User: The target is a TrmB family transcriptional regulator from unclassified Thermoplasmata.

Target sequence: MGALFKSEAKARIYLFLSVRGGALAYEIAKATCLHPSTIREALSEMCRDGQLERKKIANTGVKGAKRAGRSPYNYSAVPIRNIIKRHVEELESQFRAAIKGRKQSKE

Starting minibinder: SKEEEKLEKKVKRLSKKAEKQILKLLDEIEPLRGPKAKKIRERKAEKSIKKFDKIVNKIVDEKDLSKEEIEFLKKLFREAVNFVLDLVDEAQ

Predicted structure:
Amino acid sequence: MGALFKSEAKARIYLFLSVRGGALAYEIAKATCLHPSTIREALSEMCRDGQLERKKIANTGVKGAKRAGRSPYNYSAVPIRNIIKRHVEELESQFRAAIKGRKQSKE
Amino acid sequence: SKEEEKLEKKVKRLSKKAEKQILKLLDEIEPLRGPKAKKIRERKAEKSIKKFDKIVNKIVDEKDLSKEEIEFLKKLFREAVNFVLDLVDEAQ
């Protein structure tokens, strides 16, 4: 169960967000019962890898948040179809790399 | 050269057919549910791989690419299919 994400934590996060539709980091940590440092690291990596998206939300500035300047992110799961489509687009690049190597061997 | 342009067009055809096959496979396997779904998904994936092997053989030959290069293209497609299977399994 986590082979594709190479992490049980990341698999839990992706599954939760797929069902929920979106959440703030603290909501994800609460729902998955994962350590805060694990959550912060996993969310950053998953966004970088194209598995999640994040969007800055308006500063509501009320409970527990500082009133000035800081906005939390809402995280959402990238749909499976979009993850696969991105991977398939990389296939074309890989096919072209094979042809490019042939060109160079011609001297 | 003209030979290089023809080969590039063939490779582009292959990549577009690969994309079509992968997205078709996804449409077929993503909704499958039940205790036998994983095995059925694997069977459908194998059919997709065999179909792409035939497509490669029709579009390119050893005058276009070496045997090793042709097998590498087939391997890349197989790896893409396995990625799709893994992702669908994780999203269950």
């Amino acid at each position: 169960m986590g082979a594709l994400f190479k992490s049980e934590a990341k698999a839990r996060i992706y599954l939760f967000l797929s069902v929920r539709g979106g959440a703030l980091a603290y909501e994800i940590a609460k729902a998955t019962c994962l350590h805060p440092s694990t959550i912060r690291e996993a969310l950053s990596e998953m966004c970088r890898d194209g598995q999640l998206e994040r969007k800055k939300i308006a500063n509501t500035g009320v409970k527990g948040a500082k009133r000035a300047g800081r906005s939390p992110y809402n995280y959402s799961a990238v749909p499976i179809r979009n993850i696969i489509k991105r991977h398939v687009e990389e296939l074309e690049s890989q096919f072209r790399a094979a042809i490019k190597g042939r060109k160079q061997s011609k001297e | 050269s003209k030979e290089e342009e023809k080969l590039e067009k063939k490779v582009k055809r292959l990549s577009k057919k690969a994309e079509k096959q992968i997205l078709k496979l996804l449409d077929e396997i993503e909704p499958l549910r039940g205790p036998k779904a994983k095995k059925i998904r694997e069977r459908k994936a194998e059919k997709s791989i065999k179909k792409f092997d035939k497509i490669v053989n029709k579009i390119v030959d050893e005058k276009d690419l070496s045997k090793e290069e042709i097998e590498f293209l087939k391997k890349l497609f197989r790896e893409a299919v396995n990625f799709v299977l893994d992702l669908v399994d994780e999203a269950q």

Every structure and binding outcome here is a prediction, and nothing is measured.

Is the I22T/L23M/F83Q mutant predicted to lose affinity for the target?

Advisor: No, predicted affinity is preserved. In the binder's helix 1, T22 still meets target V88, and M23 rests against target R81 and K85. In helix 3, Q83 keeps target L4 but gives up I83, I84 and H87. Gains and losses may offset each other. The starting design remains the baseline.

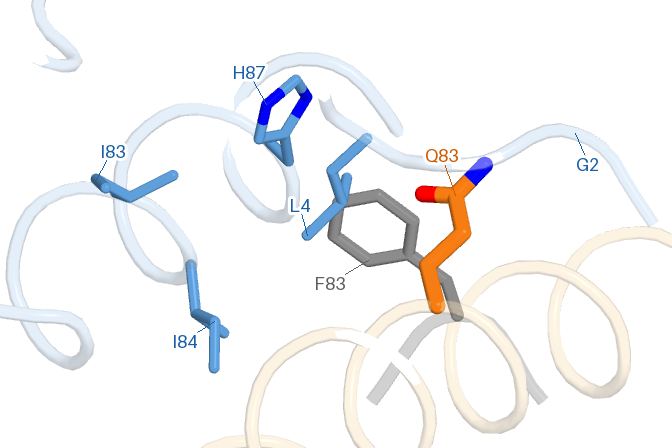
F83Q is shown with the old side chain gray, the new one orange, and target L4, I83, I84 and H87 blue. Here and below, any dashes link polar atoms that lie close in one sampled model; the text goes by what most predictions agree on, which may be fewer bonds.

User: Should I expect A80L to boost binding?

Advisor: No, expect little change. In helix 3, A80 only grazes target H87 and L91, while leucine settles against L91. Other contacts come and go, including a lost one between binder F52 and target F95. The baseline stands.

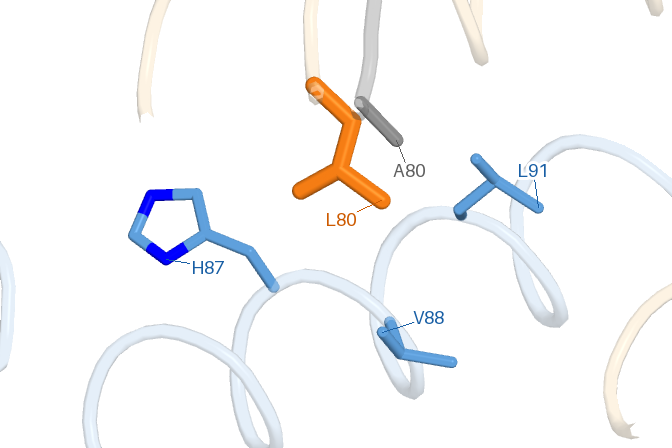
A80L is shown with target H87, V88 and L91.

User: Does F83K make this a better binder in the predictions?

Advisor: No, it is predicted to be about the same. Lysine keeps target L4 but loses the ring's contacts with I83, I84 and H87, which suggests that this aromatic packing is dispensable. The baseline keeps F83.

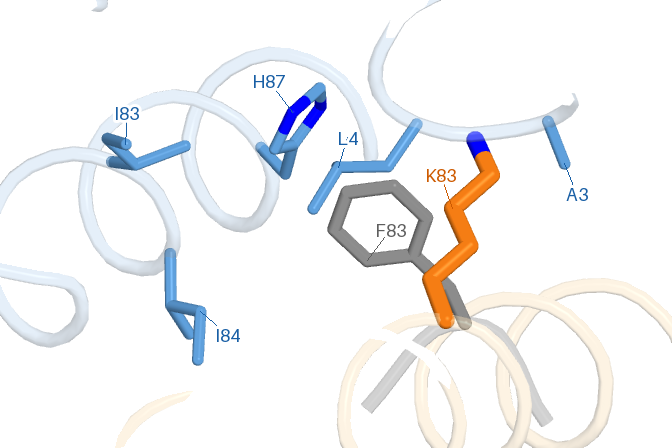
F83K is shown with target L4, I83, I84 and H87.

User: Does the E90A mutant lose predicted affinity?

Advisor: No, modelled affinity holds. Near the end of helix 3, E90 lies against target M1 and G2 and hydrogen-bonds to the backbone of G2 and A3. Alanine merely brushes target F5. Those bonds seem to add little, perhaps because the target's terminal loop is flexible. The swap is not kept.

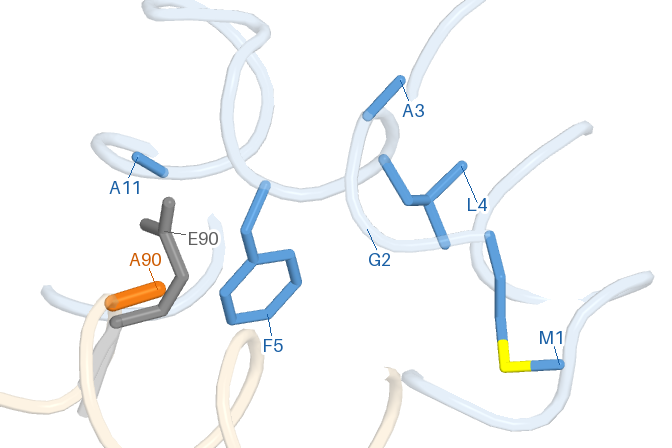
E90A is shown with target M1, G2, A3 and F5.

User: Should I expect E4D/E19D/L26I to strengthen binding?

Advisor: No, expect a steep decline. In the baseline, these helix 1 positions meet target K103, V88, and the R81 and I84 pair, respectively. The mutant cannot be placed reliably on the target, so its contacts offer no explanation. Each swap looks conservative, and none can be blamed alone. All are dropped.

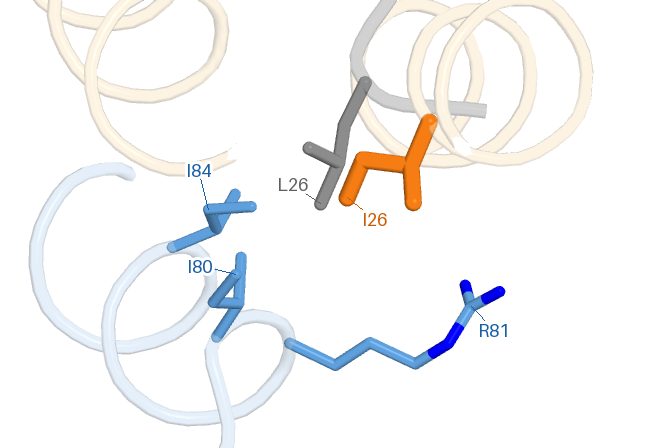
L26I is shown with target I80, R81 and I84.

User: Does L26Y make for a better predicted binder?

Advisor: Yes, predicted binding improves. In helix 1, L26 touches target R81 and I84, and tyrosine keeps both while reaching I80. The larger ring probably covers this mostly nonpolar patch better, although binder V11, L87 and A91 give up some packing. L26Y joins the baseline.

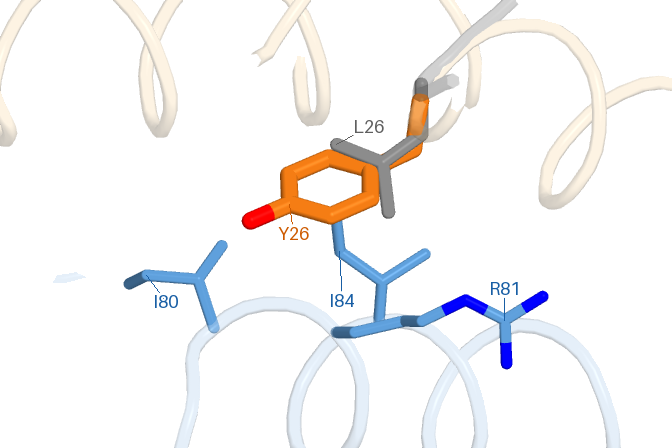
L26Y is shown with target I80, R81 and I84.

User: Is S15I/K17I/E19R expected to cost affinity?

Advisor: No, computed affinity is maintained. Binder S15 touches target E92 and F95, while isoleucine keeps only E92. Position 17 has no lasting contact either way. Binder R19 still meets target V88, but brings its positive charge near that of K85. The baseline is unchanged.

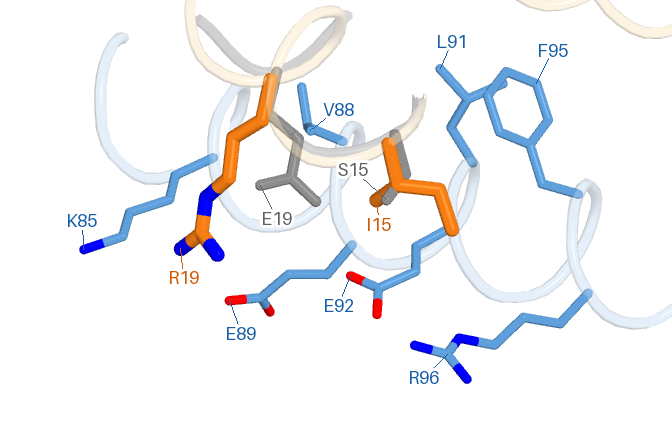
E19R and S15I are shown with target K85, V88, E92 and F95.

User: Should I expect a boost from I22Y/Y26D/L73M?

Advisor: No, expect much weaker binding. In the baseline, binder I22 meets target V88, L73 meets target F95, and Y26 covers target I80, R81 and I84. No dependable bound arrangement emerges for the mutant. Putting a small, charged aspartate beside the target's isoleucines is a plausible cause, but the other swaps may contribute. None is kept.

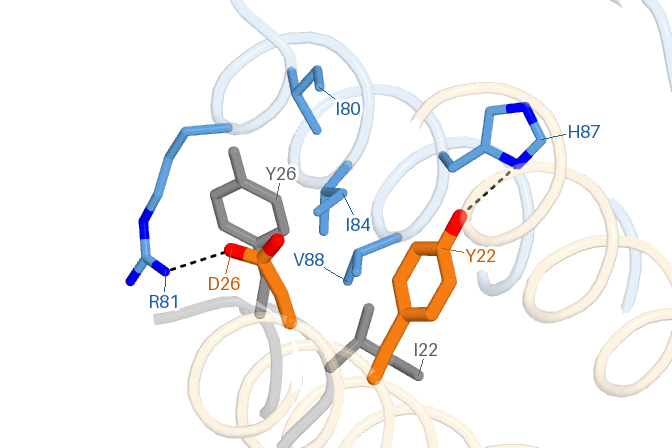
I22Y and Y26D are shown with target I80, R81, I84 and V88.

User: Does S66N improve the binder in the predictions?

Advisor: No, predicted binding is much the same. S66, in a binder loop, only skims target R102, and asparagine makes no persistent contact, so there is apparently little to lose. The baseline keeps serine.

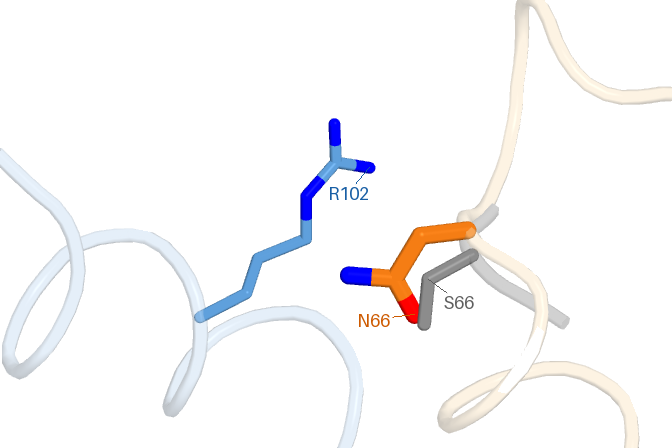
S66N is shown with target R102.

User: Does the K16F/F83I/D86Y mutant lose modelled affinity?

Advisor: No, it is predicted to hold level. Binder position 16 has no stable contact before or after. In helix 3, isoleucine meets target L4 and H87 as F83 does, and Y86 leans on target M1, which aspartate only grazes. The added packing brings no evident benefit, and the baseline stays.

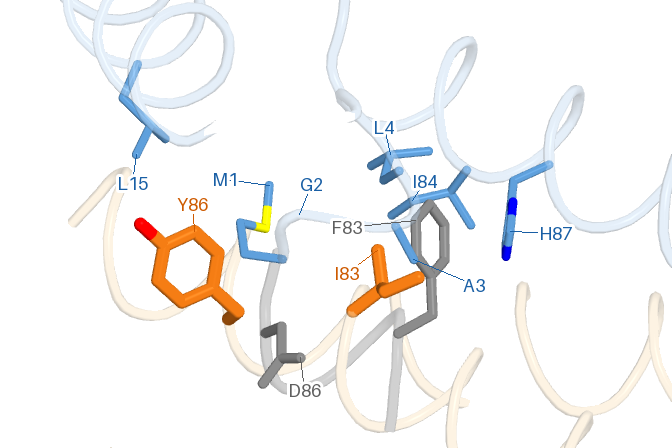
F83I and D86Y are shown with target M1, A3, L4 and H87.

User: Should I expect E19F to boost binding?

Advisor: No, expect a decline. Binder E19 rests on target V88, and phenylalanine keeps that contact while adding K85, so lost packing is not the explanation. A bulky nonpolar ring may suit the nearby target charges, K85, E89 and E92, poorly. The baseline keeps E19.

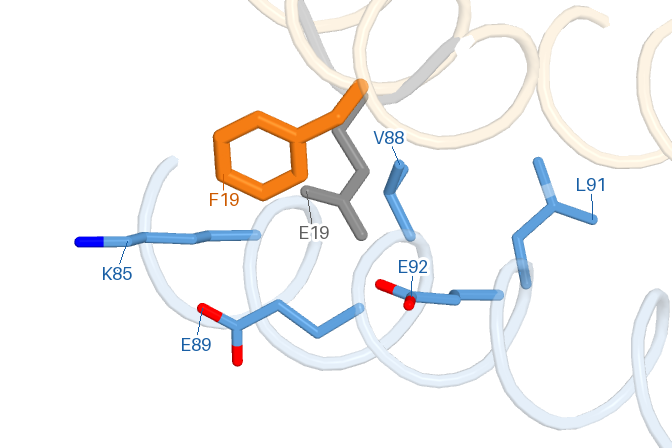
E19F is shown with target K85, V88, E89 and E92.

User: Does S15L make this a better predicted binder?

Advisor: Yes, it is predicted to bind better. In helix 1, serine touches target E92 and F95, whereas leucine lies against E92 and R96, probably using the nonpolar stems of those charged side chains. The earlier isoleucine does not pack against R96, so shape may matter, though that mutant carries other swaps. S15L joins L26Y in the baseline.

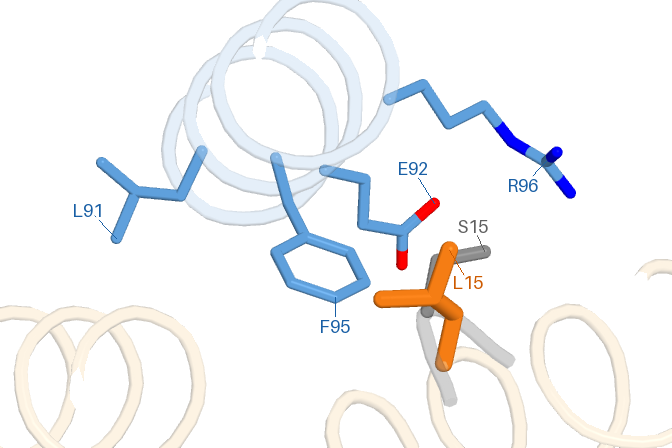
S15L is shown with target E92, F95 and R96.

User: Is the V11F mutant predicted to lose affinity?

Advisor: Yes, predicted affinity falls. Binder V11 sits against the hydrophobic target residues F95 and I99. Phenylalanine keeps F95 but trades I99 for E92 and R96, while binder L15 loses target R96 and binder E19 loses target V88. The ring seems to crowd its neighbours along helix 1. Valine stays.

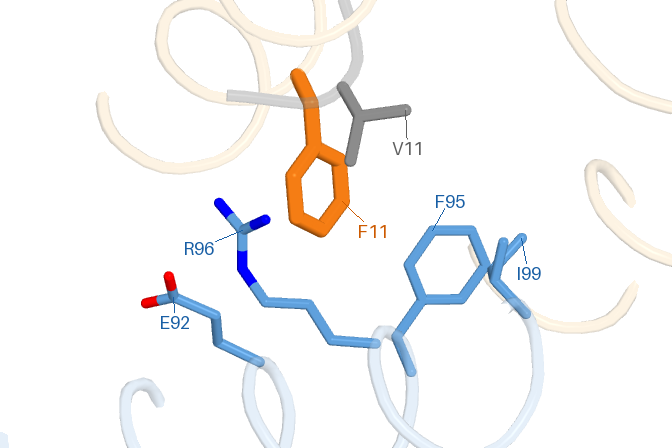
V11F is shown with target E92, F95, R96 and I99.

User: Should I expect tighter binding from E8D?

Advisor: No, expect it to weaken. Both glutamate and aspartate form a salt bridge from helix 1 to target R96, so that contact alone does not explain the drop. The shorter side chain might shift the helix, which would fit binder Y26 losing its packing with target R81. The baseline keeps E8.

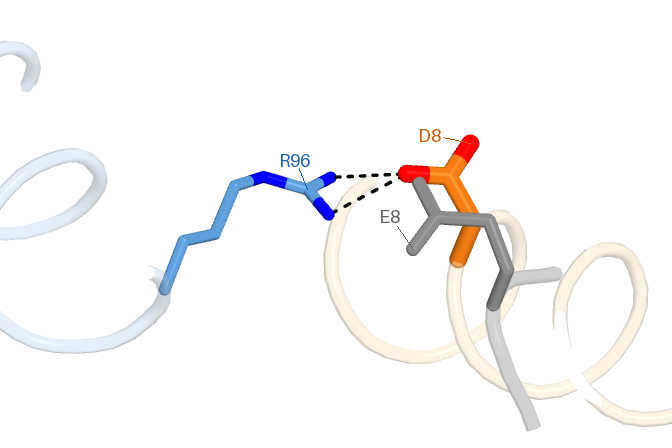
E8D is shown with target R96.

User: Does E4N/E19L/L23V give a better binder in the predictions?

Advisor: No, a far worse one is predicted. In the baseline, binder E4 forms a salt bridge with target K103, E19 touches target V88 near the like-charged E89 and E92, and L23 lies against target R81, I84 and K85. The mutant's placement is too uncertain to read contacts from. Weakening several points along helix 1 at once may be responsible. The swaps are discarded.

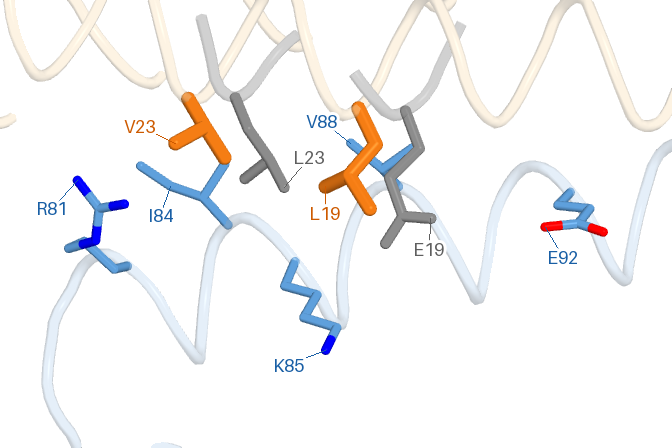
E19L and L23V are shown with target R81, I84, K85, V88 and E92.

User: Does the K12E/L87A/A91M mutant lose computed affinity?

Advisor: No, it gains predicted affinity. Binder K12 hardly reaches target R96, while glutamate reverses the charge and forms a salt bridge there, as the one from binder E8 disappears. In helix 3, L87A largely withdraws from target L4, I80 and I84, but A91M goes from brushing target M1 to nestling against Y14, L15 and I80. The charge pairing and the new hydrophobic patch could both help, though their shares cannot be separated. All three swaps enter the baseline.

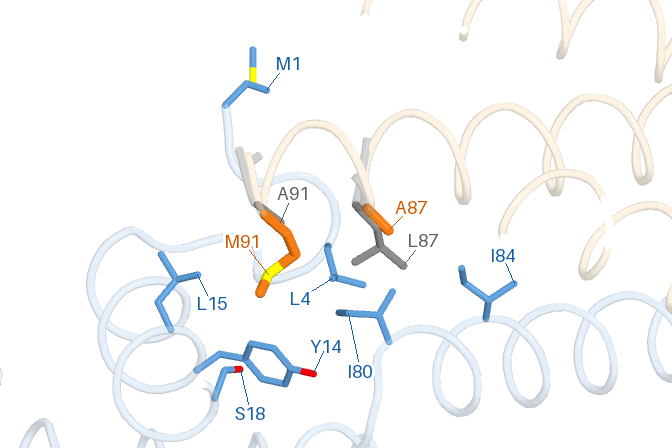
L87A and A91M are shown with target L4, Y14, L15, I80 and I84.

User: Should I expect D64L to boost binding?

Advisor: No, expect essentially no change. The loop residue D64 hydrogen-bonds through its backbone to target R102, and leucine holds no steady contact. Binder L15 and L65 pick up target F95, which may compensate. The baseline keeps D64.

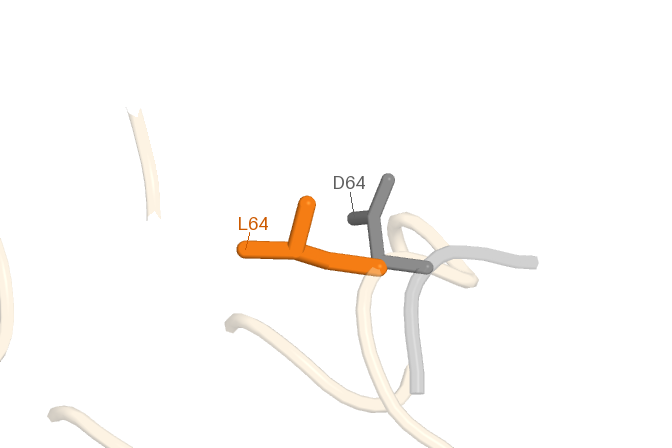
D64L is shown with no target residue close enough to be drawn.

User: Which design comes out best overall?

Advisor: The one carrying K12E/S15L/L26Y/L87A/A91M. It is predicted to bind far better than the start, and its interface is modelled with confidence.

Final sequence: SKEEEKLEKKVERLLKKAEKQILKLYDEIEPLRGPKAKKIRERKAEKSIKKFDKIVNKIVDEKDLSKEEIEFLKKLFREAVNFVLDAVDEMQ

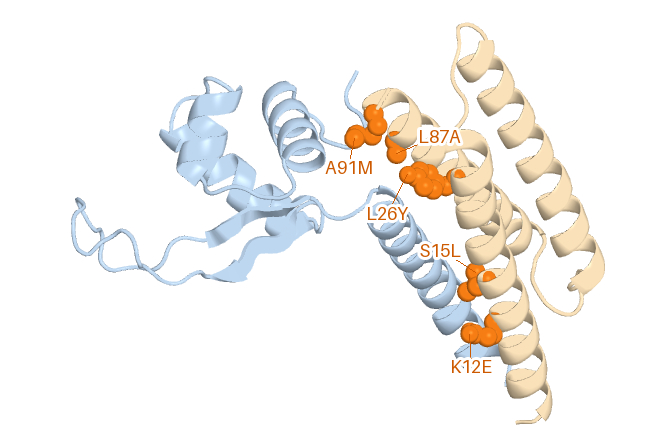
The final complex is shown with the target pale blue, the binder pale orange, and the side chains that differ from the start as orange spheres.

User: What does this target want from a binder?

Advisor: The predictions favor covering the target's helical face from I80 to R102 with binder helices 1 and 3. The clearest preferences, each isolated by a single swap, are tyrosine at binder position 26, against target I80, R81 and I84, and leucine at 15, against target E92 and R96. Position 11 does better with compact valine than with phenylalanine beside target F95 and I99. Glutamate at 12 for target R96 and methionine at 91 for target Y14, L15 and I80 are favored as a set with alanine at 87.

Binder F72, L73 and L76 supply hydrophobic contact around target F95, while binder D27 and E69 pair with target R81 and R102, respectively, although none is tested alone. Binder positions 64, 66, 80, 83 and 90 tolerate the swaps tried without predicted gain.

The predictions disfavor phenylalanine at 11 or 19 and shortening E8 to aspartate. The largest predicted losses come from combined swaps that alter position 26, or positions 4 and 19 together, so be wary of changing several contacts along helix 1 at once.